The target was a STAS-like domain-containing protein from Limosilactobacillus, possibly just one domain of it. Its binding site spanned helices, strand residues and loops, mixing hydrophobic and polar side chains. The binder was a nanobody, numbered sequentially along its chain. All structures and binding outcomes here came from computational prediction, not measurement.

Target sequence: MKKIIVKDLIKSDSATSPEKAEPLYNALVESVNNEEKVSVDFSNLVTITTAFFNSSIGKLYSTYSADTLNKFIKLDGKTLTTLQFDKLKLVMQNAKSKLSENDIQEEID

Starting nanobody: QVQLVESGGGLVQAGGSLRLSCAASGSGGMIIYRGWYRQAPGKQRELVAAILLLGSIFYADSVKGRFTLSRDNAKNTVYLQMNSLKPEDTAVYYCNVNGKKDYWGQGTQVTVSS

Predicted structure:
């Protein structure tokens, strides 16, 4: 299984912006399109923001089904702190419901 | 609406093992995460272990290497295997499932005697 070390990929210990998330997003899209399994390692990041998670991980749900993503992408949760895991959880909740704050009022139950 | 049925708690000596089960039924939308929290007397409820989408499994530092979270999708059941139990693991353990909203079990008591 291929392994992506986020700190190495973004060349920073601060995973803070959509622009920094782009290399991770593109690598995951490539892996899914090539039907290659990949594991994501979040070790040694000082900061990870919800913007980073949303633009790298959450964004995938706009293009791919949850079943497809579950087949090829594994997030290594043991490399996250509790705070970072909580941020990822919030992003996943929003992404699966296809919600942003702007879209909540338009969501059909 | 999701109904959660917890089982597997009990009394065990230090060093022993228990396996908790949480069977889910009903309709709660797509499940975001499933896991276990615990609450000891006089303390706040704390996350013990959870599985999130994309295979992301989290363990609290205090249980890493001793507890294993697993699931059986065919049975809609999550298991917490608790090995090398210590008196400080004594707590009420709550199953937690998040779908459209947070769902909680009634809790199962785990007591570890020294």
């Amino acid at each position: 299984m291929k392994k992506i070390i986020v700190k190495d990929l973004i060349k920073s210990d601060s995973a803070t912006s959509p622009e920094k998330a782009e290399p991770l997003y593109n690598a995951l899209v490539e892996s899914v399109n090539n039907e290659e399994k990949v594991s994501v390692d979040f070790s040694n990041l000082v900061t990870i923001t919800t913007a980073f998670f949303n633009s790298s991980i959450g964004k995938l749900y706009s293009t791919y089904s949850a079943d497809t993503l579950n087949k090829f992408i594994k997030l290594d949760g043991k490399t996250l702190t509790t705070l970072q895991f909580d941020k990822l959880k919030l992003v996943m909740q929003n992404a699966k419901s296809k919600l942003s704050e702007n879209d909540i009022q338009e969501e059909i139950d | 609406q999701v109904q959660l049925v917890e089982s597997g708690g009990g009394l065990v000596q230090a060093g022993g093992s228990l396996r908790l089960s949480c069977a889910a039924s009903g309709s709660g939308g797509m499940i975001i995460y499933r896991g276990w929290y615990r609450q000891a007397p006089g303390k706040q409820r704390e996350l013990v272990a959870a599985i999130l989408l994309l295979g992301s499994i989290f363990y609290a530092d205090s249980v890493k290497g001793r507890f294993t979270l697993s699931r059986d999708n065919a049975k809609n059941t999550v298991y917490l295997q608790m090995n090398s139990l210590k008196p400080e693991d004594t707590a009420v353990y709550y199953c937690n499932v998040n779908g459209k909203k947070d769902y909680w079990g009634q809790g199962t008591q785990v007591t570890v005697s020294s």

Initially, the binder's CDR1 lay against target residues including Lys89, Met92 and Lys96. Its CDR2 ran from the target's Tyr61 and Leu75 across to Thr82 and Phe85. Each candidate was built on the current lead, the best design up to that point.

## Candidate 1: S56G and I57R

Within the binder's CDR2, S56G and I57R decreased predicted affinity. Ser56 had rested on the target's Leu75, while Ile57 grazed its Gly77 and Lys78. The candidate could not be placed reliably. Glycine may have loosened the loop, or arginine may have been repelled by Lys78.

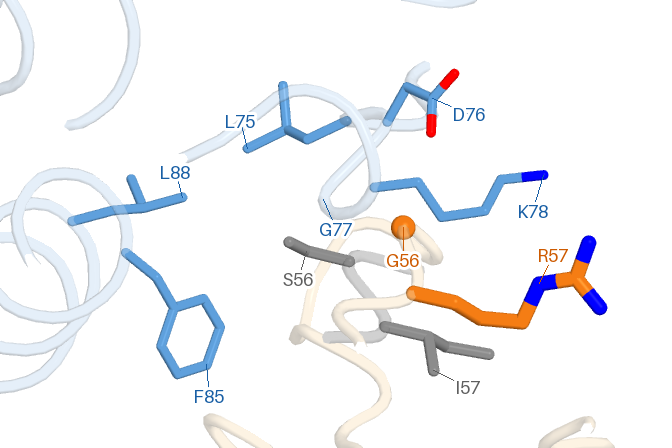
S56G and I57R near target Leu75, Gly77 and Lys78, with old side chains gray, new ones orange and target residues blue. Here and below, any dashes link polar atoms that lie close in one sampled model; the discussion ignores those that don't recur across predictions.

## Candidate 2: L53Y and S56I

Engineered into the current lead, L53Y and S56I greatly loosened predicted binding. Binder Leu53 had contacted target Tyr61, and binder Ser56 target Leu75. Both swaps added bulk to CDR2, so crowding might explain why no dependable arrangement emerged.

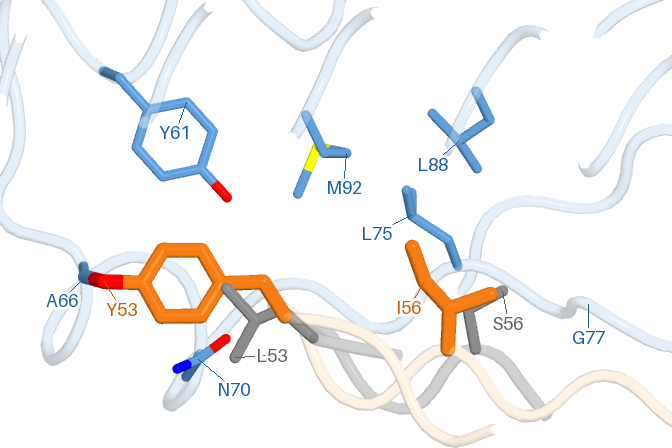
L53Y and S56I with target Tyr61, Asn70 and Leu75.

## Candidate 3: L52M and N98D

L52M and N98D were evaluated together, and the prediction was strongly favorable. In CDR2, Met52 kept leucine's contacts with target Phe85, Leu88, Lys89 and Met92. In CDR3, Asn98 had only brushed target Gln93, whereas Asp98 hydrogen-bonded to it and formed a salt bridge with target Lys96. Binder Leu47 and Phe58 also gained contacts with target Phe85 and Thr81, respectively. Both swaps were carried forward, their separate contributions unresolved.

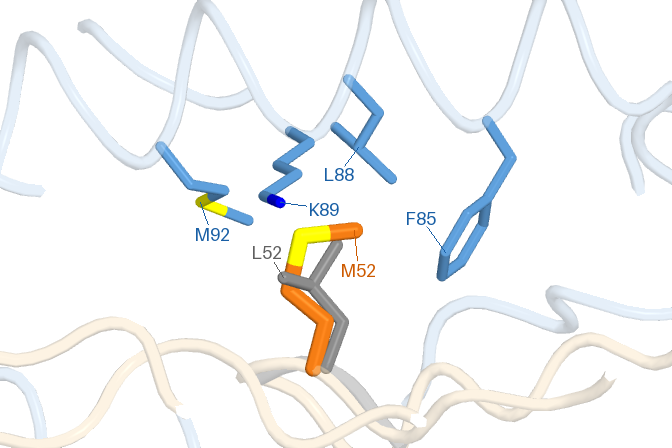
L52M with target Phe85, Leu88, Lys89 and Met92.

## Candidate 4: I32F and L54F

The I32F and L54F swaps sharply decreased modelled affinity, leaving the complex uncertain. In CDR1, Ile32 had lain against target Met92, Gln93 and Lys96. In CDR2, Leu54 had nestled among target Leu69, Asn70, Leu75 and Met92, its backbone hydrogen-bonding to Asn70 and Leu75. A rigid ring may have fitted poorly at either position.

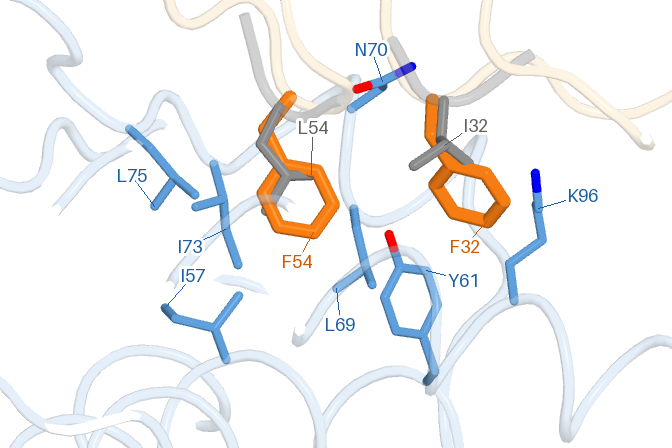
I32F and L54F with target Leu69, Asn70, Leu75 and Lys96.

## Candidate 5: Y33K and F58Q

Introduced into the current lead, Y33K and F58Q were predicted to loosen binding greatly. Binder Tyr33 had covered target Phe85 and Lys89, and binder Phe58 target Thr81, Thr82 and Phe85. No trustworthy placement remained. Losing both rings around Phe85, or putting a positive charge beside Lys89, could have been responsible.

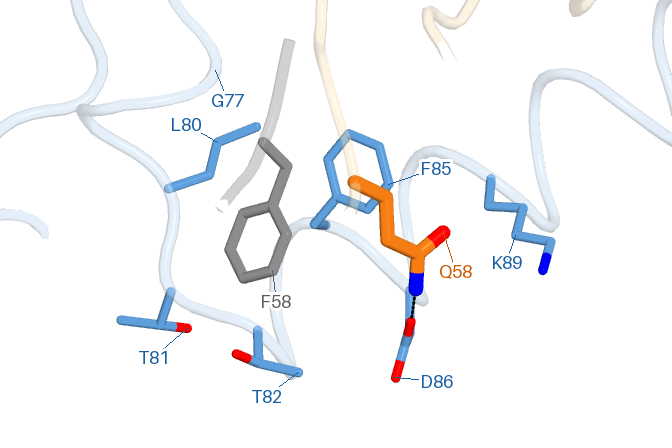
F58Q with target Thr81, Thr82 and Phe85.

## Candidate 6: L54I and S56A

For L54I with S56A, the computed call was strongly unfavorable, and the binding mode was unresolved. Binder Ser56 had only skimmed target Leu75, Gly77, Phe85 and Leu88, while Leu54 was closely engaged. Isoleucine branches nearer the backbone than leucine, which might have disturbed the hydrogen bonds to target Asn70 and Leu75.

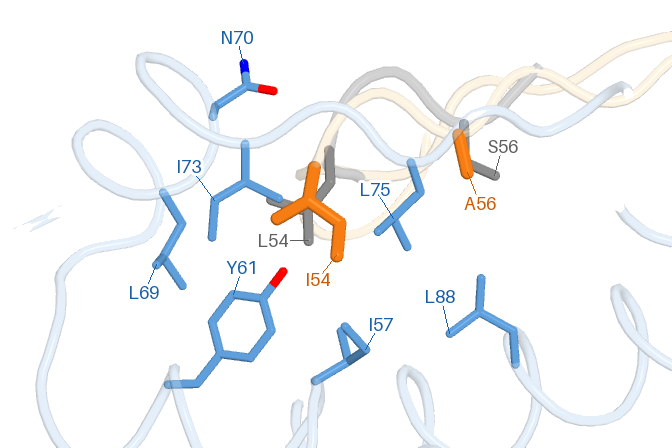
L54I and S56A with target Asn70, Leu75 and Leu88.

## Candidate 7: Y33H and F58Y

Within the binder, Y33H and F58Y greatly decreased expected affinity. Both positions had touched target Phe85 and both stayed aromatic, yet no convincing complex formed. Histidine may have been too polar at position 33, or the added hydroxyl too bulky near target Thr81 and Thr82.

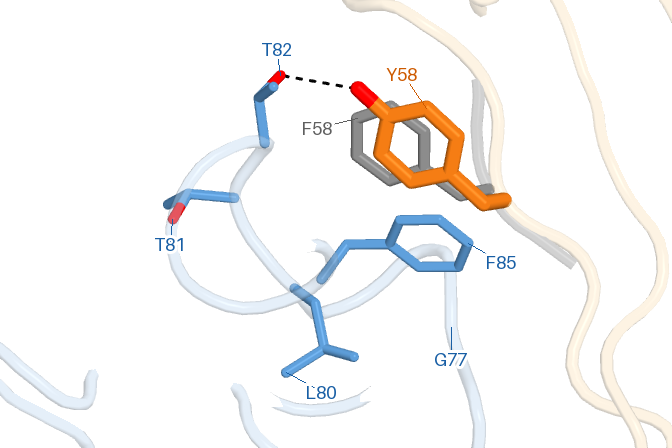
F58Y with target Thr81, Thr82 and Phe85.

## Candidate 8: M30V and L54V

Built into the current lead, M30V and L54V loosened modelled binding severely, with no settled placement. In CDR1, Met30 had reached target Leu99. Both side chains became shorter, and binder Val54 probably could not fill the space among target Leu69, Leu75 and Met92.

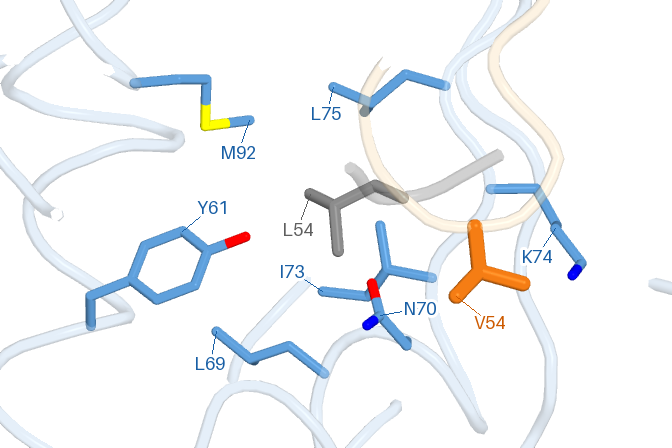
L54V laid onto the earlier design's pose, with target Leu69, Leu75 and Met92.

## Candidate 9: Y33M and L53F

Y33M and L53F were assessed together, and the forecast was strongly unfavorable. Binder Tyr33 had contacted target Phe85 and Lys89, while binder Leu53 lightly touched target Tyr61, Asn70 and Met92. The candidate's position was uncertain. As in candidate 2, a ring at position 53 may have lacked room.

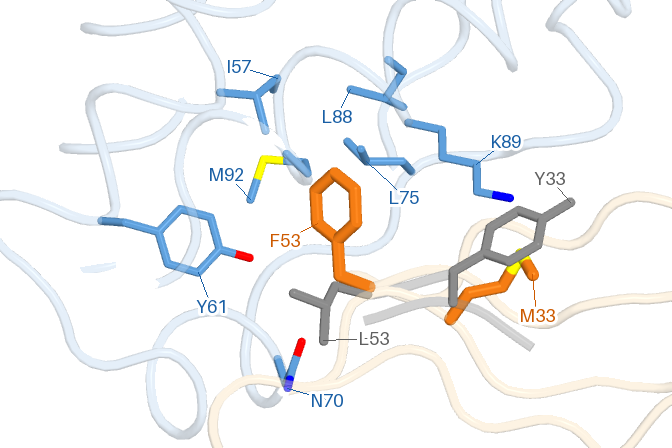
Y33M and L53F with target Tyr61, Lys89 and Met92.

## Candidate 10: L54P and G55A

Within CDR2, L54P and G55A greatly decreased predicted affinity, and the binder shifted. Pro54 contacted target Ile57, Leu69, Ile73 and Leu75, but lost Met92 and leucine's backbone hydrogen bonds, consistent with proline's missing amide hydrogen. Unlike the lightly engaged Gly55, binder Ala55 bonded through its backbone to target Asn70 and leaned on target Lys74. That apparently did not compensate, and binder Ile57 also lost its backbone bond with target Lys78.

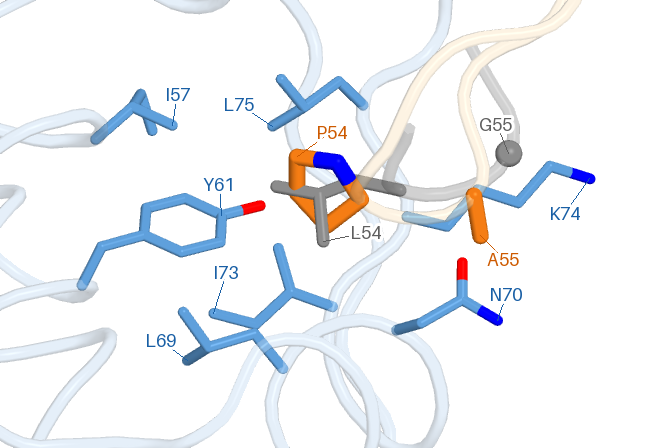
L54P and G55A with target Asn70, Ile73, Lys74 and Leu75.

## Candidate 11: I57L and F58H

Engineered into the current lead, I57L and F58H tightened predicted binding. Binder Leu57 retained the backbone bond with target Lys78. His58 kept phenylalanine's contacts with target Thr81, Thr82 and Phe85, adding hydrogen bonds to Thr82 and the backbone of target Gly77 and Leu80. A compact polar ring seemed to suit this spot, although its effect was not isolated. Both swaps were kept.

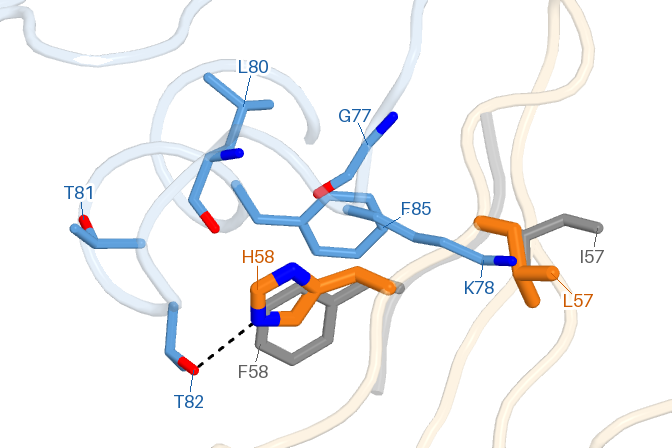
I57L and F58H with target Gly77, Lys78, Leu80, Thr82 and Phe85.

## Candidate 12: L54Q and H58N

For L54Q with H58N, the modelled verdict was strongly unfavorable, without a reliable complex. Binder Gln54 offered a polar amide where leucine had met target Leu69, Leu75 and Met92. Binder Asn58 could still hydrogen-bond in principle, but lacked the ring that had lain against target Phe85. Either could have been costly.

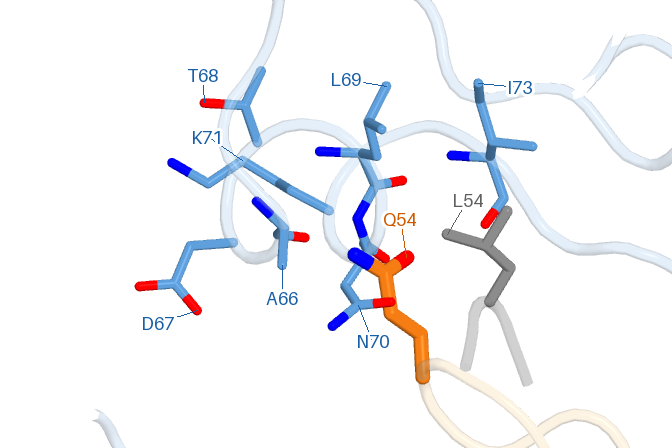
L54Q laid onto the earlier design's pose, with target Leu69, Asn70 and Ile73.

## Candidate 13: Y33W and L54A

Y33W and L54A decreased the binder's computed affinity steeply, and its orientation became uncertain. Tryptophan added bulk where tyrosine had met target Phe85 and Lys89. Alanine removed most of the side chain that had reached target Leu69, Leu75 and Met92, probably leaving a gap.

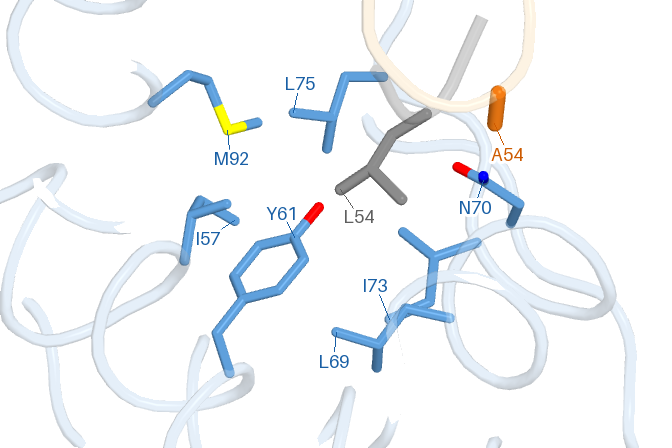
L54A laid onto the earlier design's pose, with target Leu69, Leu75 and Met92.

## Candidate 14: M30R and S56A

Added to the current lead, M30R and S56A tightened modelled binding, and both were retained. Binder Arg30 exchanged methionine's contact with target Leu99 for one with target Ala66 and a salt bridge to target Asp67. Binder Ala56 kept serine's faint contacts. Its acceptance here suggested that L54I had been the liability in candidate 6.

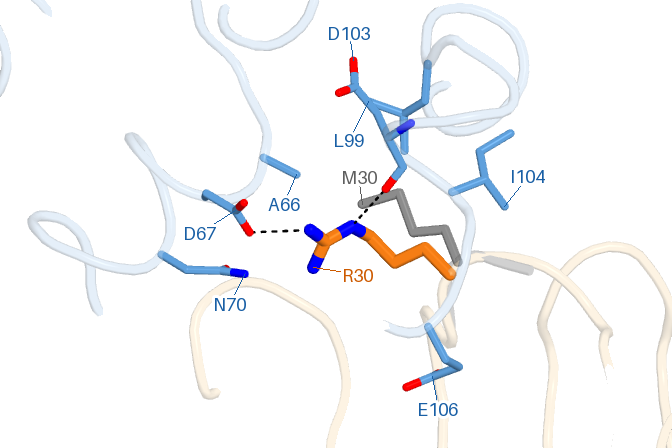
M30R with target Ala66, Asp67 and Leu99.

## Candidate 15: Y33M and D98A

Y33M and D98A were evaluated together, and the predicted effect was favorable. Binder Met33 preserved contact with target Phe85 and Lys89, casting further suspicion on L53F in candidate 9. Binder Ala98 gave up aspartate's bonds to target Gln93 and Lys96.

The binder shifted: Arg30 left target Ala66 and Asp67 for Tyr61, and Ile32 lost target Lys96. In the framework, Tyr37 gained a hydrogen bond to target Lys89 and Leu47 reached target Thr82. The new seating may have outweighed the lost salt bridges. Both swaps went forward.

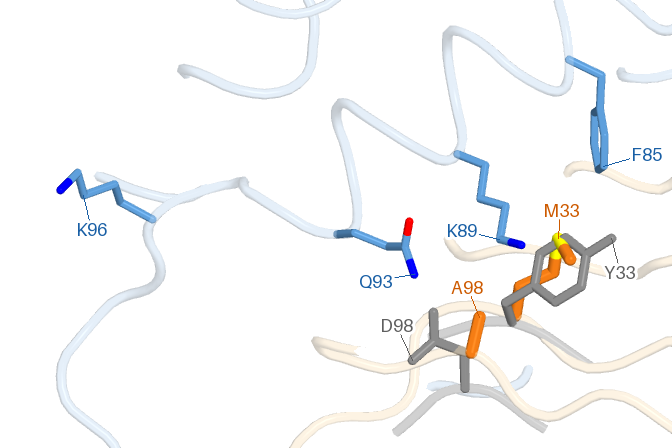
Y33M and D98A with target Phe85, Lys89, Gln93 and Lys96.

## Candidate 16: S27N and G29R

Within CDR1, S27N and G29R did not appreciably alter predicted affinity. Position 27 made no lasting target contact with either residue. Gly29 had grazed target Gln105 and Glu106, and Arg29 merely grazed target Glu101. Binder Arg30 lost target Tyr61. Neither swap was kept.

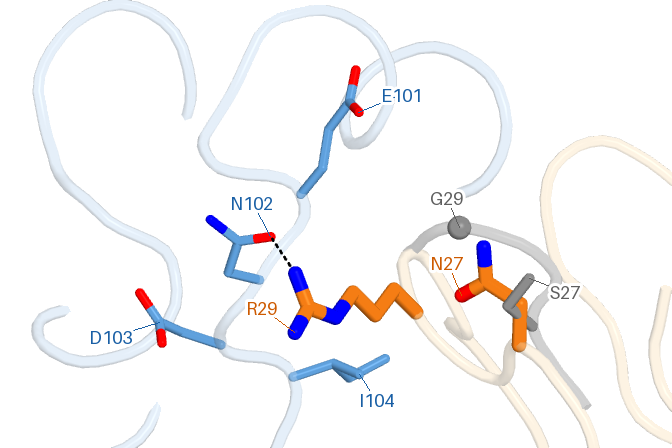
S27N and G29R with target Glu101, Asn102, Asp103 and Ile104.

## Candidate 17: L54D and D102F

Placed in the current lead, L54D and D102F loosened expected binding drastically, leaving no credible arrangement. Binder Asp54 put a charge where leucine had met target Leu69, Ile73, Leu75 and Met92. In CDR3, Phe102 could reproduce neither aspartate's salt bridge with target Lys89 nor its hydrogen bond to target Gln93. Both mismatches plausibly contributed.

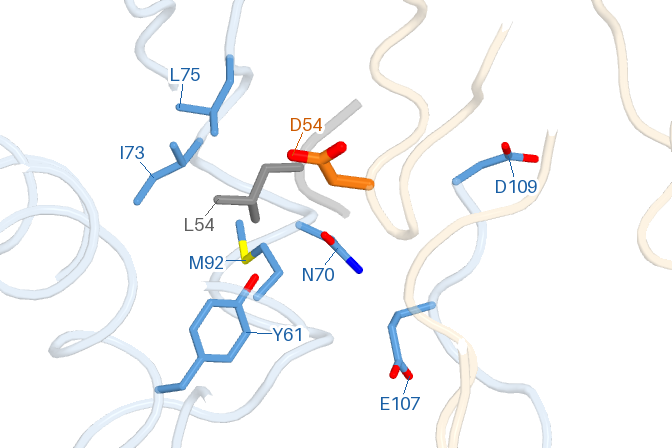
L54D laid onto the earlier design's pose, with target Ile73, Leu75 and Met92.

## Candidate 18: M52L and H58F

For the reversions M52L and H58F, the computed call was unfavorable. Binder Leu52 touched the same target residues as methionine. Binder Phe58 kept the ring contacts but lost the hydrogen bonds to target Gly77, Leu80 and Thr82, a plausible cause of the decline. Binder Arg30 and Leu47 also lost target Tyr61 and Thr82, respectively.

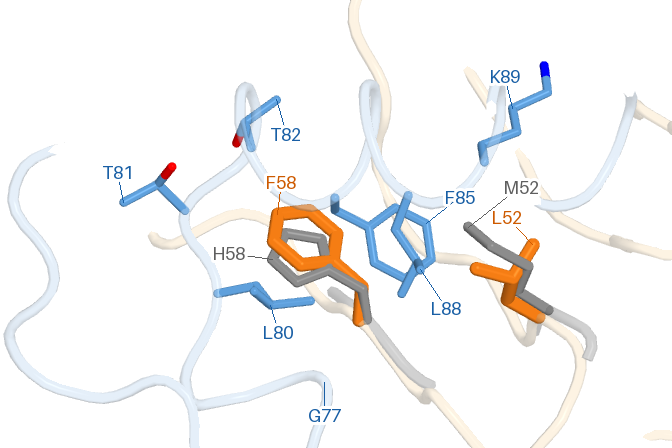
M52L and H58F with target Gly77, Leu80, Thr82, Phe85 and Leu88.

## Candidate 19: S27G and G99L

S27G and G99L left the binder's modelled affinity essentially unchanged. Position 27 still had no stable target contact. In CDR3, Leu99 kept glycine's hydrogen bond to target Gln93, which needed only the backbone. Binder Tyr37 and Asp102 lost their hydrogen bonds to target Lys89 and Gln93, respectively. Neither swap was adopted.

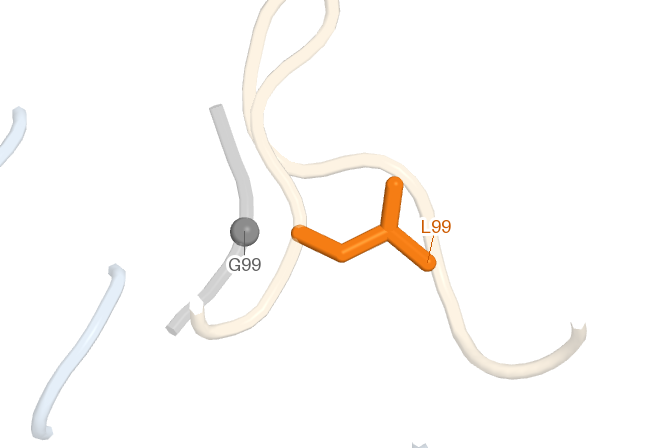
G99L, with no target residue close enough to be drawn.

## What the predictions favored

Candidate 15 was the best overall, with a confidently modelled interface and far better predicted binding than the start. It carried M30R, Y33M, L52M, S56A, I57L, F58H and N98A.

Final nanobody: QVQLVESGGGLVQAGGSLRLSCAASGSGGRIIMRGWYRQAPGKQRELVAAIMLLGALHYADSVKGRFTLSRDNAKNTVYLQMNSLKPEDTAVYYCNVAGKKDYWGQGTQVTVSS

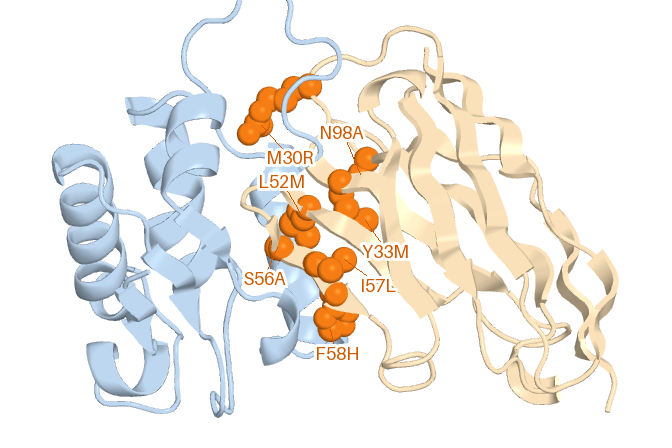
The whole final complex, with the target pale blue, the binder pale orange and side chains that differ from the start as orange spheres.

The predictions favored an interface centered on CDR2. Binder position 54 appeared to need leucine, fitting among target Leu69, Ile73, Leu75 and Met92 with backbone bonds to Asn70 and Leu75. Every replacement there accompanied a large predicted loss, though always alongside another swap. Histidine suited binder position 58, combining ring contact at target Phe85 with hydrogen bonds around Thr82.

Flexible hydrophobic methionines suited binder positions 33 and 52, against target Phe85 and Lys89. Binder Tyr37 and Asp102 supplied polar partners for Lys89, while salt bridges from binder positions 30 and 98 were dispensable. With the same caveat about paired swaps, the predictions argued against rings at binder position 53, bulk or glycine at 56, and positive charge near target Lys78 or Lys89.